# Designing a nanobody against a Bacillus DUF3168 protein

The target is a DUF3168 domain-containing protein from Bacillus, possibly a single domain of it.

Target sequence: MKKLIQGVHEMLIDCVGTPLNIDVFYREADEENIKLPYLVYNSQSDSSLYKYKEDFTFTVELWGIDEHYGLLDEATDRIKKCINDNILHDCCSPLLVSSRFVSRMDVPVEDQRLRSKEVRFRVSYYE

Starting nanobody, numbered sequentially along the chain: QVQLQESGGGLVQAGGSLRLSCAASGNISSFIAVGWYRQAPGKEREFVAAIFRTGMTDYADSVKGRFTISRDNAKNTVYLQMNSLKPEDTAVYYCASGGGRYWGQGTQVTVSS

Modelled complex:
Amino acid sequence: MKKLIQGVHEMLIDCVGTPLNIDVFYREADEENIKLPYLVYNSQSDSSLYKYKEDFTFTVELWGIDEHYGLLDEATDRIKKCINDNILHDCCSPLLVSSRFVSRMDVPVEDQRLRSKEVRFRVSYYE
Amino acid sequence: QVQLQESGGGLVQAGGSLRLSCAASGNISSFIAVGWYRQAPGKEREFVAAIFRTGMTDYADSVKGRFTISRDNAKNTVYLQMNSLKPEDTAVYYCASGGGRYWGQGTQVTVSS
């Protein structure tokens, strides 16, 4: 689990954070002087009926304002590309990891100055 | 601990070519990606190109078709081949890896008209 989170964090920084200058946070954003745009993500372990399989769903929240709308779309496209290119494959060596893109959506936000997008992907491995 | 060292910068005429190198003291293939960034005087640092350990590459629109990023794992080095250089390519070029944890000191590229 810890190796997986570290690998996902590095992937999100290398695919999105550094190229697009978007701050990346695990679980919660830094409440002090949060700058837009930013990315926050969380993980959830999914129940598996298969004895040797572990499944995790990652939910990524992208936040910005109107001027960031195209940038947030690009961030989503980059996450999809990195996941589909199997960037995480050997992050947890000797265990091999598979990943797939699940969904993307625009998220309604009460503050109309804000824009939010959600991306989900799944990561699996067999023990 | 990884240290990154850029080299290959210099002065070149517009339309010319340079090849930058980013040598790592640690195992560069262990990083998900290695990227090149640049900063011109008075401007924000901007993304140039990245190469991922799967071989996937990415380029800023302003350099696409002119610059090529590549990696030699045996030499633990990432290269940036810069062709058809323009005065607006003038900047300090940095390589970075490890999810932004490691940055080189930079190498100056100056393109004269």
């Amino acid at each position: 689990m810890k190796k997986l989170i570290q690998g996902v964090h590095e992937m999100l920084i290398d695919c999105v954070g550094t190229p697009l200058n978007i701050d990346v946070f695990y679980r919660e954003a830094d409440e002090e002087n949060i700058k837009l745009p930013y990315l926050v993500y969380n993980s959830q372990s999914d129940s598996s009926l298969y004895k040797y399989k572990e499944d995790f769903t990652f939910t990524v929240e992208l936040w910005g304002i109107d001027e960031h709308y195209g940038l947030l779309d690009e961030a989503t496209d980059r996450i999809k590309k990195c996941i589909n290119d199997n960037i995480l494959h050997d992050c947890c060596s000797p265990l091999l990891v598979s990943s797939r893109f699940v969904s993307r959506m625009d998220v309604p936000v009460e503050d109309q100055r804000l824009r939010s997008k959600e991306v989900r992907f799944r990561v699996s491995y067999y023990e | 601990q990884v240290q990154l060292q850029e080299s290959g910068g210099g002065l070149v005429q517009a339309g010319g070519s340079l090849r930058l190198s980013c040598a790592a003291s640690g195992n560069i293939s262990s990083f998900i990606a290695v990227g090149w960034y640049r900063q011109a005087p008075g401007k924000e640092r901007e993304f140039v190109a990245a190469i991922f350990r799967t071989g996937m590459t990415d380029y800023a629109d302003s350099v696409k078709g002119r610059f090529t990023i590549s990696r030699d794992n045996a030499k633990n080095t990432v290269y940036l081949q810069m062709n058809s250089l323009k005065p607006e390519d003038t900047a300090v070029y940095y390589c970075a890896s490890g999810g932004g944890r490691y940055w080189g000191q930079g190498t100056q590229v100056t393109v004269s008209s």

Every structure and binding effect here is a computer model's best estimate, and none has been measured.

## 1. F52M

Does binding go up, go down or stay flat after F52M?

Prediction: Down.

This swap replaces an aromatic ring in the binder's CDR2 loop with a flexible, sulfur-containing chain. Neither version docks reliably, so contacts cannot explain the drop. The starting sequence remains the best design so far.

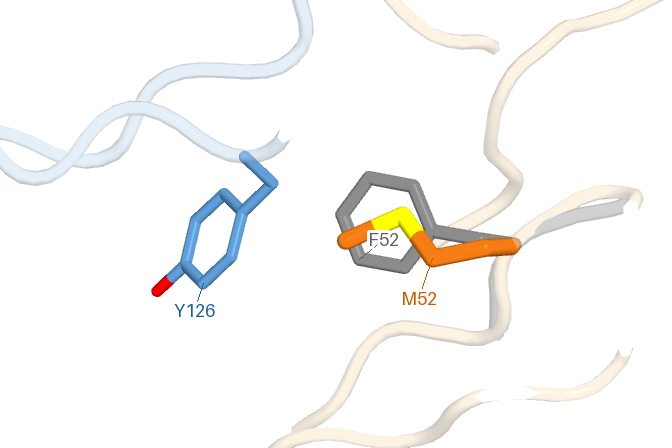
F52M near target Y126, with the old binder overlaid on the new pose; the old side chain is gray, the new one orange and target residues blue. Each close-up shows one of several predicted models, with close polar atoms joined by dashes; a bond that most other predictions lack is treated as absent in the text.

## 2. G99A

Is binding increased, decreased or unchanged by G99A?

Prediction: Greatly increased.

With glycine at this CDR3 position, the binder's placement is uncertain. With alanine it settles against a target helix, where A99 rests on E10 and I13 and its backbone hydrogen-bonds to D14. The added methyl group probably supplies a small packing surface while restraining the loop. G99A is carried forward.

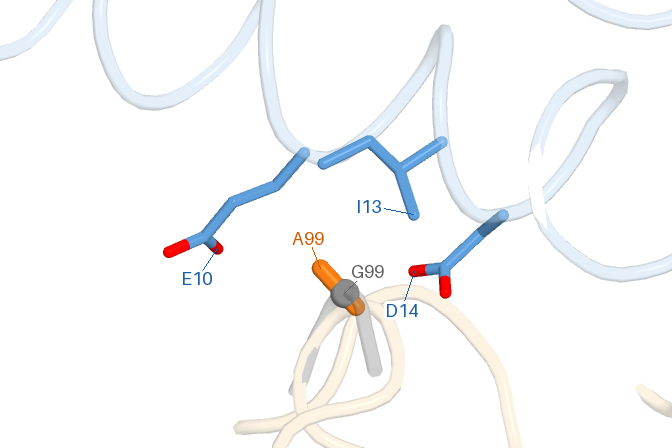
G99A with target E10, I13 and D14.

## 3. I32L

Is the I32L variant worth pursuing for binding?

Prediction: Yes, it binds better.

In CDR1, the binder's I32 lies against target E10 and M11. Leucine keeps those contacts and also reaches target I87. The two side chains are the same size, but leucine branches farther from the backbone, which may help it bridge the nonpolar surfaces of M11 and I87. I32L joins G99A in the best design so far.

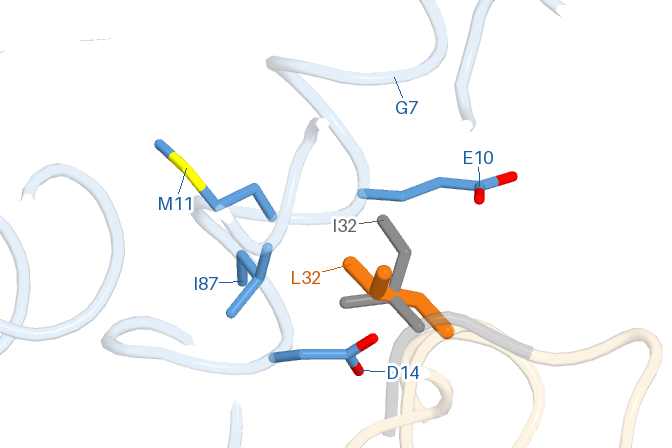
I32L with target G7, E10, M11, D14 and I87.

## 4. D58G

After D58G, is binding up, down or flat?

Prediction: Down, by a large margin.

The binder's D58, in CDR2, forms a salt bridge with target R78. Glycine has no side chain to offer and makes no lasting contact. The binder's framework residue F47 also loses its hold on R78, suggesting that the charge pair organizes the packing around it. D58 stays.

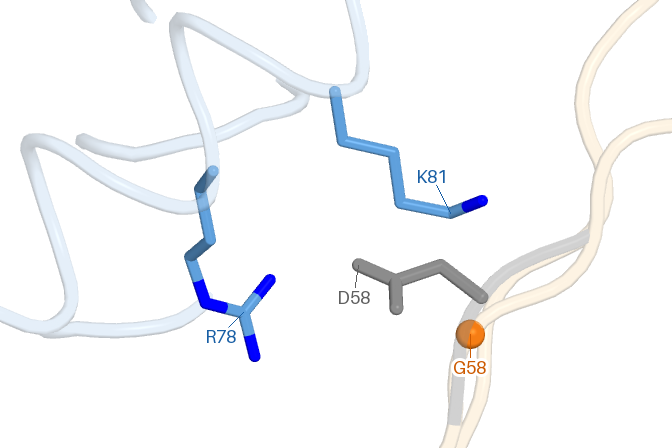
D58G with target R78 and K81.

## 5. G100N

How would you classify binding after G100N: increased, decreased or unchanged?

Prediction: Decreased.

The binder's G100, in CDR3, only grazes target D14 and T18. Asparagine leans against T18 and hydrogen-bonds to it, so the contacts alone do not explain the loss. Perhaps the loop needs a backbone shape that glycine adopts more easily. G100 is retained.

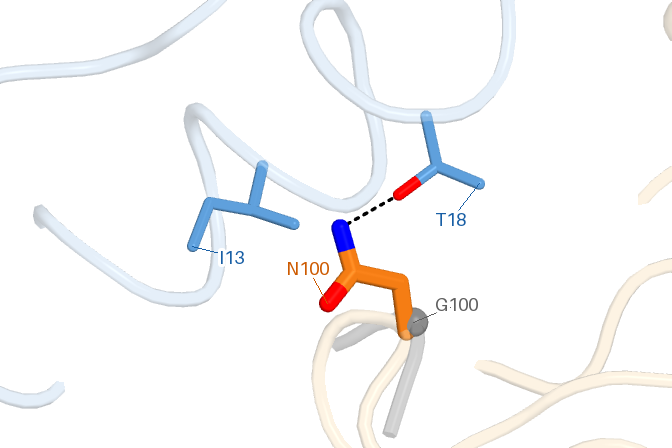
G100N with target I13 and T18.

## 6. A99F

Does A99F merit pursuing for binding?

Prediction: No, it binds much worse.

In the best design so far, A99 touches target E10 and I13. Phenylalanine touches the same residues and has a backbone hydrogen bond to target D14, so no lost contact accounts for the result. A broad, rigid ring may be awkward to fit against this helix. Alanine stays.

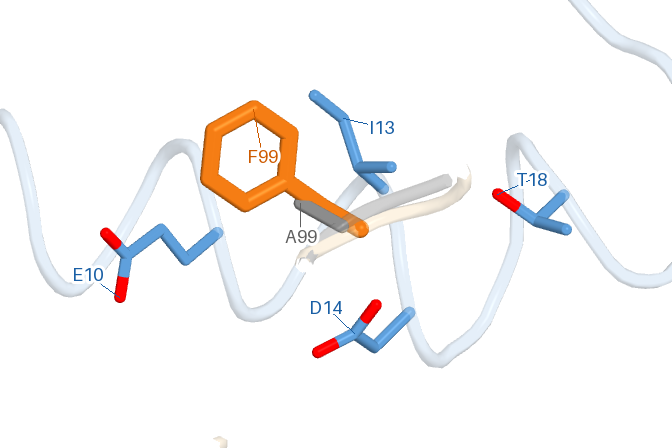
A99F with target E10, I13, D14 and T18.

## 7. F52Y

Up, down or flat: where does F52Y take binding?

Prediction: Essentially flat.

With the binder now docked, F52 sits on a nonpolar patch formed by target C15, C82 and I87. Tyrosine covers the same patch. The shared ring appears to do the work, while the extra hydroxyl finds no hydrogen-bond partner on the target. F52 is retained.

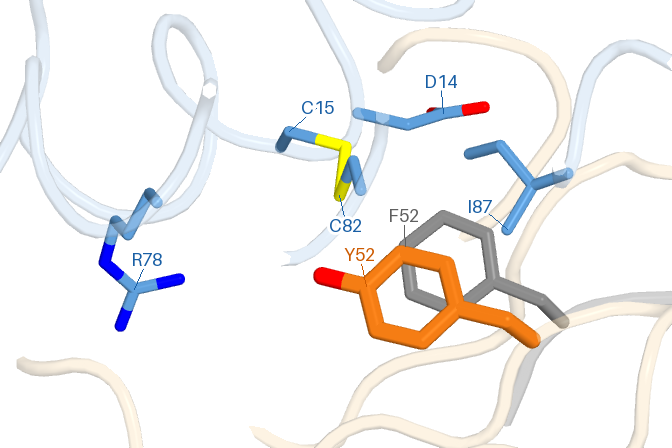
F52Y with target D14, C15, R78, C82 and I87.

## 8. R53W

Does R53W leave binding increased, decreased or unchanged?

Prediction: Greatly decreased.

The binder's R53, in CDR2, makes a salt bridge with target D90. Tryptophan is bulky and uncharged, and the variant no longer has a dependable placement on the target. Losing the charge pair is a plausible cause, though the ring's bulk could also contribute. R53 stays.

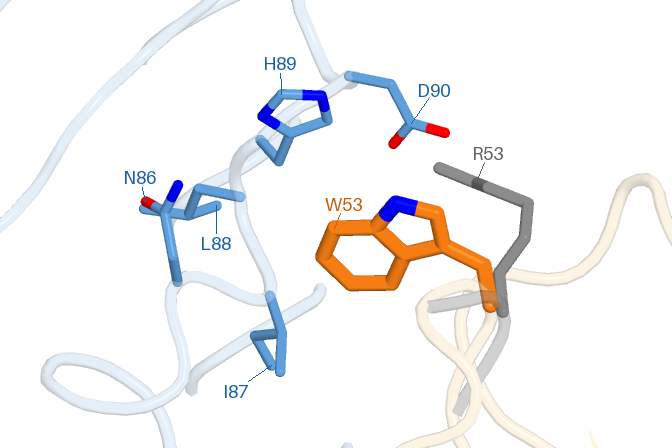
R53W overlaid on the earlier design's pose, with target N86, I87, L88, H89 and D90.

## 9. A99M

For binding, is A99M worth following up?

Prediction: Not for binding; it is about unchanged.

Methionine meets target E10 and I13, just as alanine does, and the backbone of binder L32 gains a hydrogen bond to E10 without a net benefit. Set beside A99F, this suggests that the site can accommodate a longer side chain if it is slender and flexible. Alanine remains.

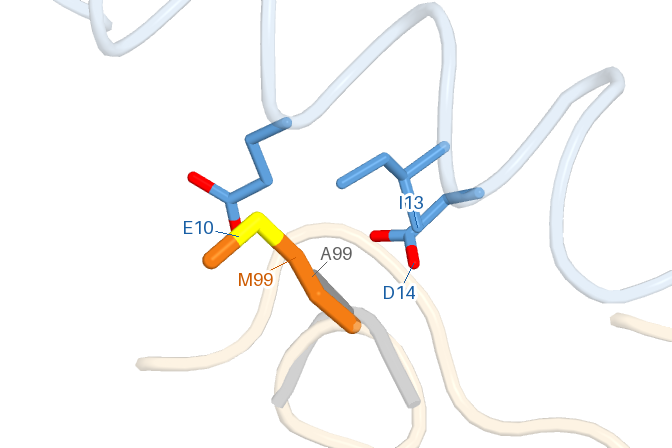
A99M with target E10, I13 and D14.

## 10. M56R

Is binding up, down or flat with M56R?

Prediction: Down.

The binder's M56, in CDR2, spreads across target K81, C82, D85 and I87. Arginine keeps the K81 contact and forms a salt bridge with D85, but gives up C82 and I87. Elsewhere, binder F47 loses contact with target R78, and binder T57 loses its backbone hydrogen bond to target K81. The new charge pair apparently cannot repay these losses, and M56 stays.

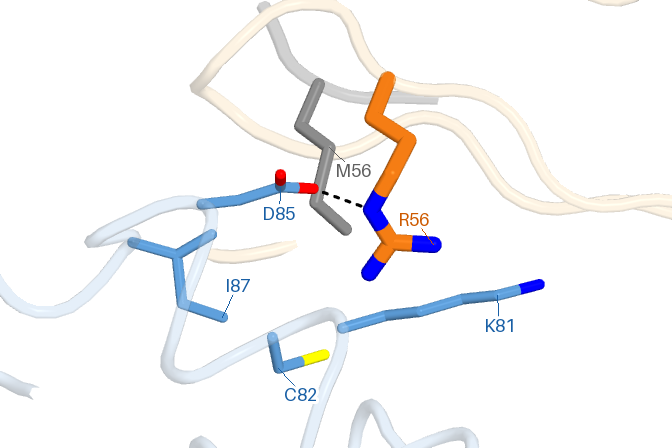
M56R with target K81, C82, D85 and I87.

## 11. R53Y

Which describes binding after R53Y: increased, decreased or unchanged?

Prediction: Greatly decreased.

Tyrosine lies against target I87 and D90 and hydrogen-bonds to their backbone, but arginine's salt bridge with D90 is gone. Both aromatic replacements fare badly, which suggests that this position benefits more from a flexible, positively charged side chain than from added packing. R53 is retained.

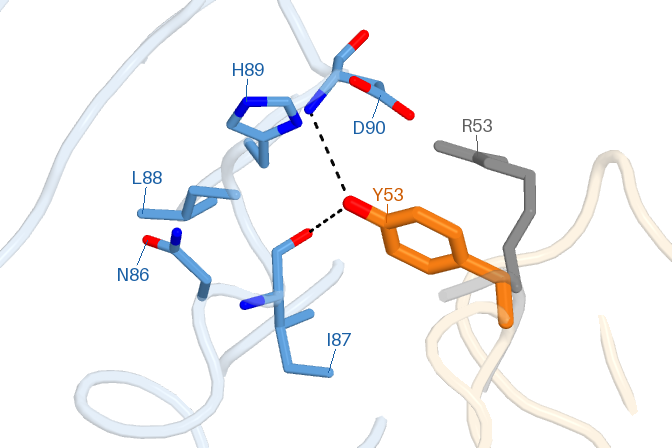
R53Y with target N86, I87, L88, H89 and D90.

## 12. A99K

Is A99K a variant to pursue for binding?

Prediction: No, it binds worse.

Lysine keeps alanine's contact with target E10 but loses I13, and it forms no salt bridge despite the acidic neighbor. Binder L32 gains a backbone hydrogen bond to E10, as it does with A99M. Since methionine is similarly long and is tolerated, the likelier problem is a charged tip that suits nonpolar I13 poorly. Alanine stays.

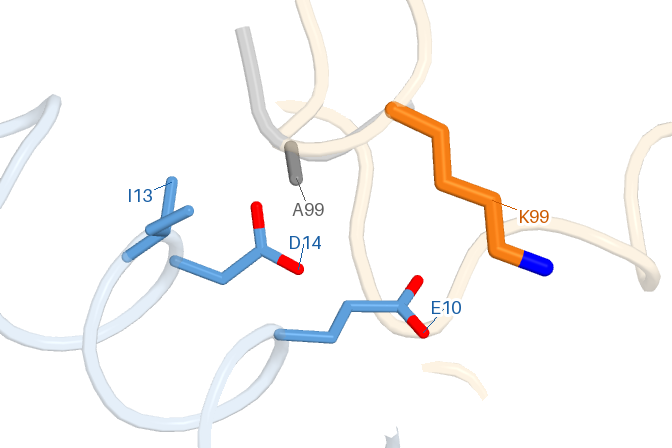
A99K with target E10, I13 and D14.

## 13. L32Y

Does L32Y move binding up, move it down or leave it flat?

Prediction: Down, sharply.

Tyrosine keeps leucine's contacts with target E10, M11 and I87 and extends to G7 and L88. Across the interface, however, binder F47 comes away from target R78. The larger ring may shift the whole binder, so touching more residues need not mean fitting better. L32 is retained.

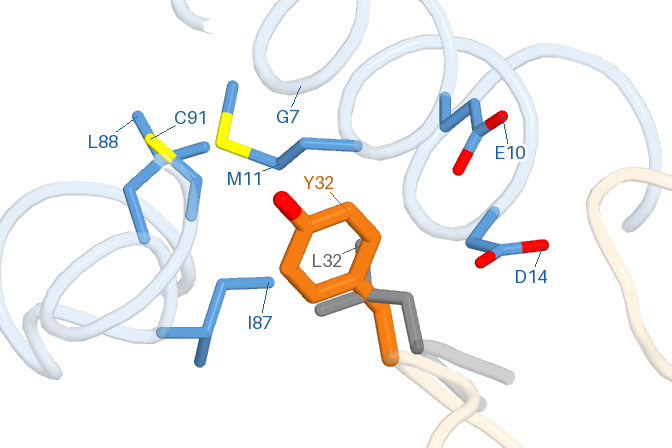
L32Y with target G7, E10, M11, D14, I87, L88 and C91.

## 14. D58N

With D58N, is binding increased, decreased or unchanged?

Prediction: Greatly decreased.

Asparagine has nearly the shape of aspartate but lacks the charge for a salt bridge with target R78, and the variant cannot be placed reliably. Together with D58G, this points to the negative charge itself as the important feature. D58 stays.

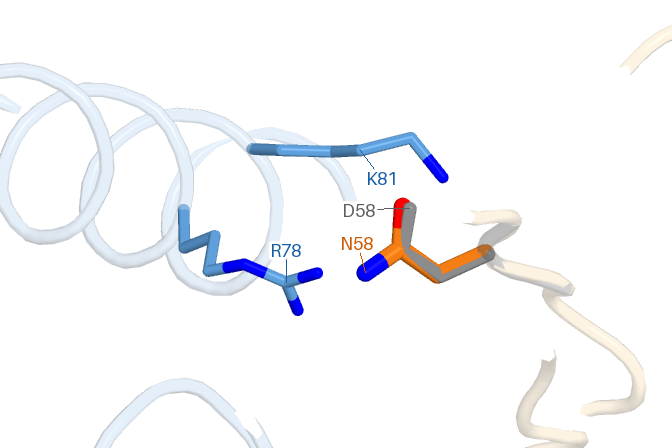
D58N overlaid on the earlier design's pose, with target R78 and K81.

## 15. A33S

Is A33S worth taking further for binding?

Prediction: Yes, it binds better.

The binder's A33, in CDR1, rests against target D14. Serine preserves that contact and adds a hydrogen bond to it. A small hydroxyl is a natural partner for a carboxylate, and probably satisfies it without crowding the interface. A33S joins G99A and I32L in the best design so far.

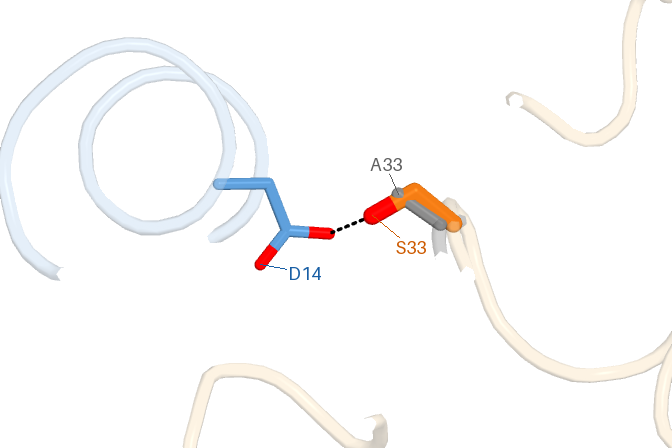
A33S with target D14.

## 16. S33R

Up, down or flat: what happens to binding with S33R?

Prediction: Down, steeply.

Serine touches and hydrogen-bonds to target D14. Arginine could in principle pair with that acid, yet the variant has no trustworthy docked position. Because alanine and serine both fit, the likely explanation is too little room for such a long side chain. S33 stays.

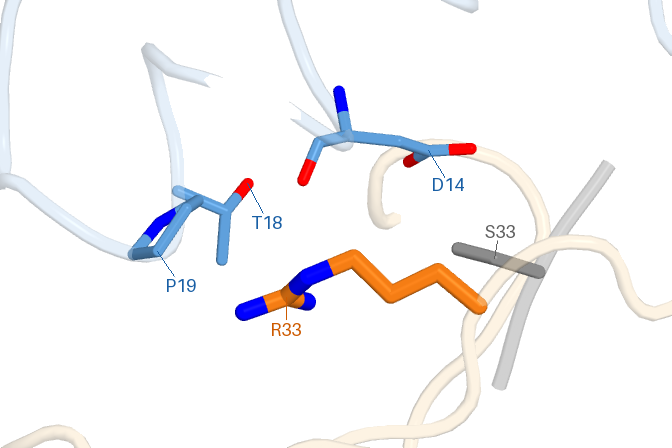
S33R with target D14, T18 and P19.

## What the target wants from a binder

The best design overall carries I32L, A33S and G99A. It has a confidently modelled interface and is predicted to bind far better than the starting nanobody.

Final sequence: QVQLQESGGGLVQAGGSLRLSCAASGNISSFLSVGWYRQAPGKEREFVAAIFRTGMTDYADSVKGRFTISRDNAKNTVYLQMNSLKPEDTAVYYCASGAGRYWGQGTQVTVSS

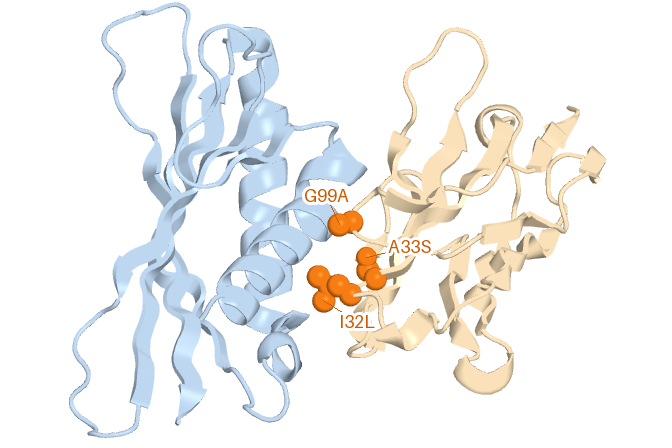
The final complex, with the target pale blue, the binder pale orange and side chains that differ from the start shown as orange spheres.

The predictions favor modest side chains against the helical target surface around E10, M11, I13 and D14. Binder position 32 does best with leucine, which also reaches target I87. Position 33 favors serine, small enough to fit and able to hydrogen-bond to target D14. Position 99 takes alanine or flexible methionine against target E10 and I13, and position 100 prefers glycine to asparagine.

In CDR2, they favor nonpolar packing flanked by charge pairs. Phenylalanine or tyrosine at binder position 52 covers target C15 and I87, while methionine at 56 lies across target K81, D85 and I87. Arginine at 53 pairs with target D90, and aspartate at 58 pairs with target R78 and, in the final design, K81. The binder's T54 also touches target I87, its T57 backbone hydrogen-bonds to K81, and its framework residues Y37, F47 and W103 together cover T18, P19 and R78, though none of these binder residues is varied here.

The predictions argue against removing the charge at binder position 53 or 58, placing aromatic rings at 32 or 99, and introducing long, positively charged side chains at 33, 56 or 99. On this target, an added contact appears to help only when the surrounding fit and the existing salt bridges survive.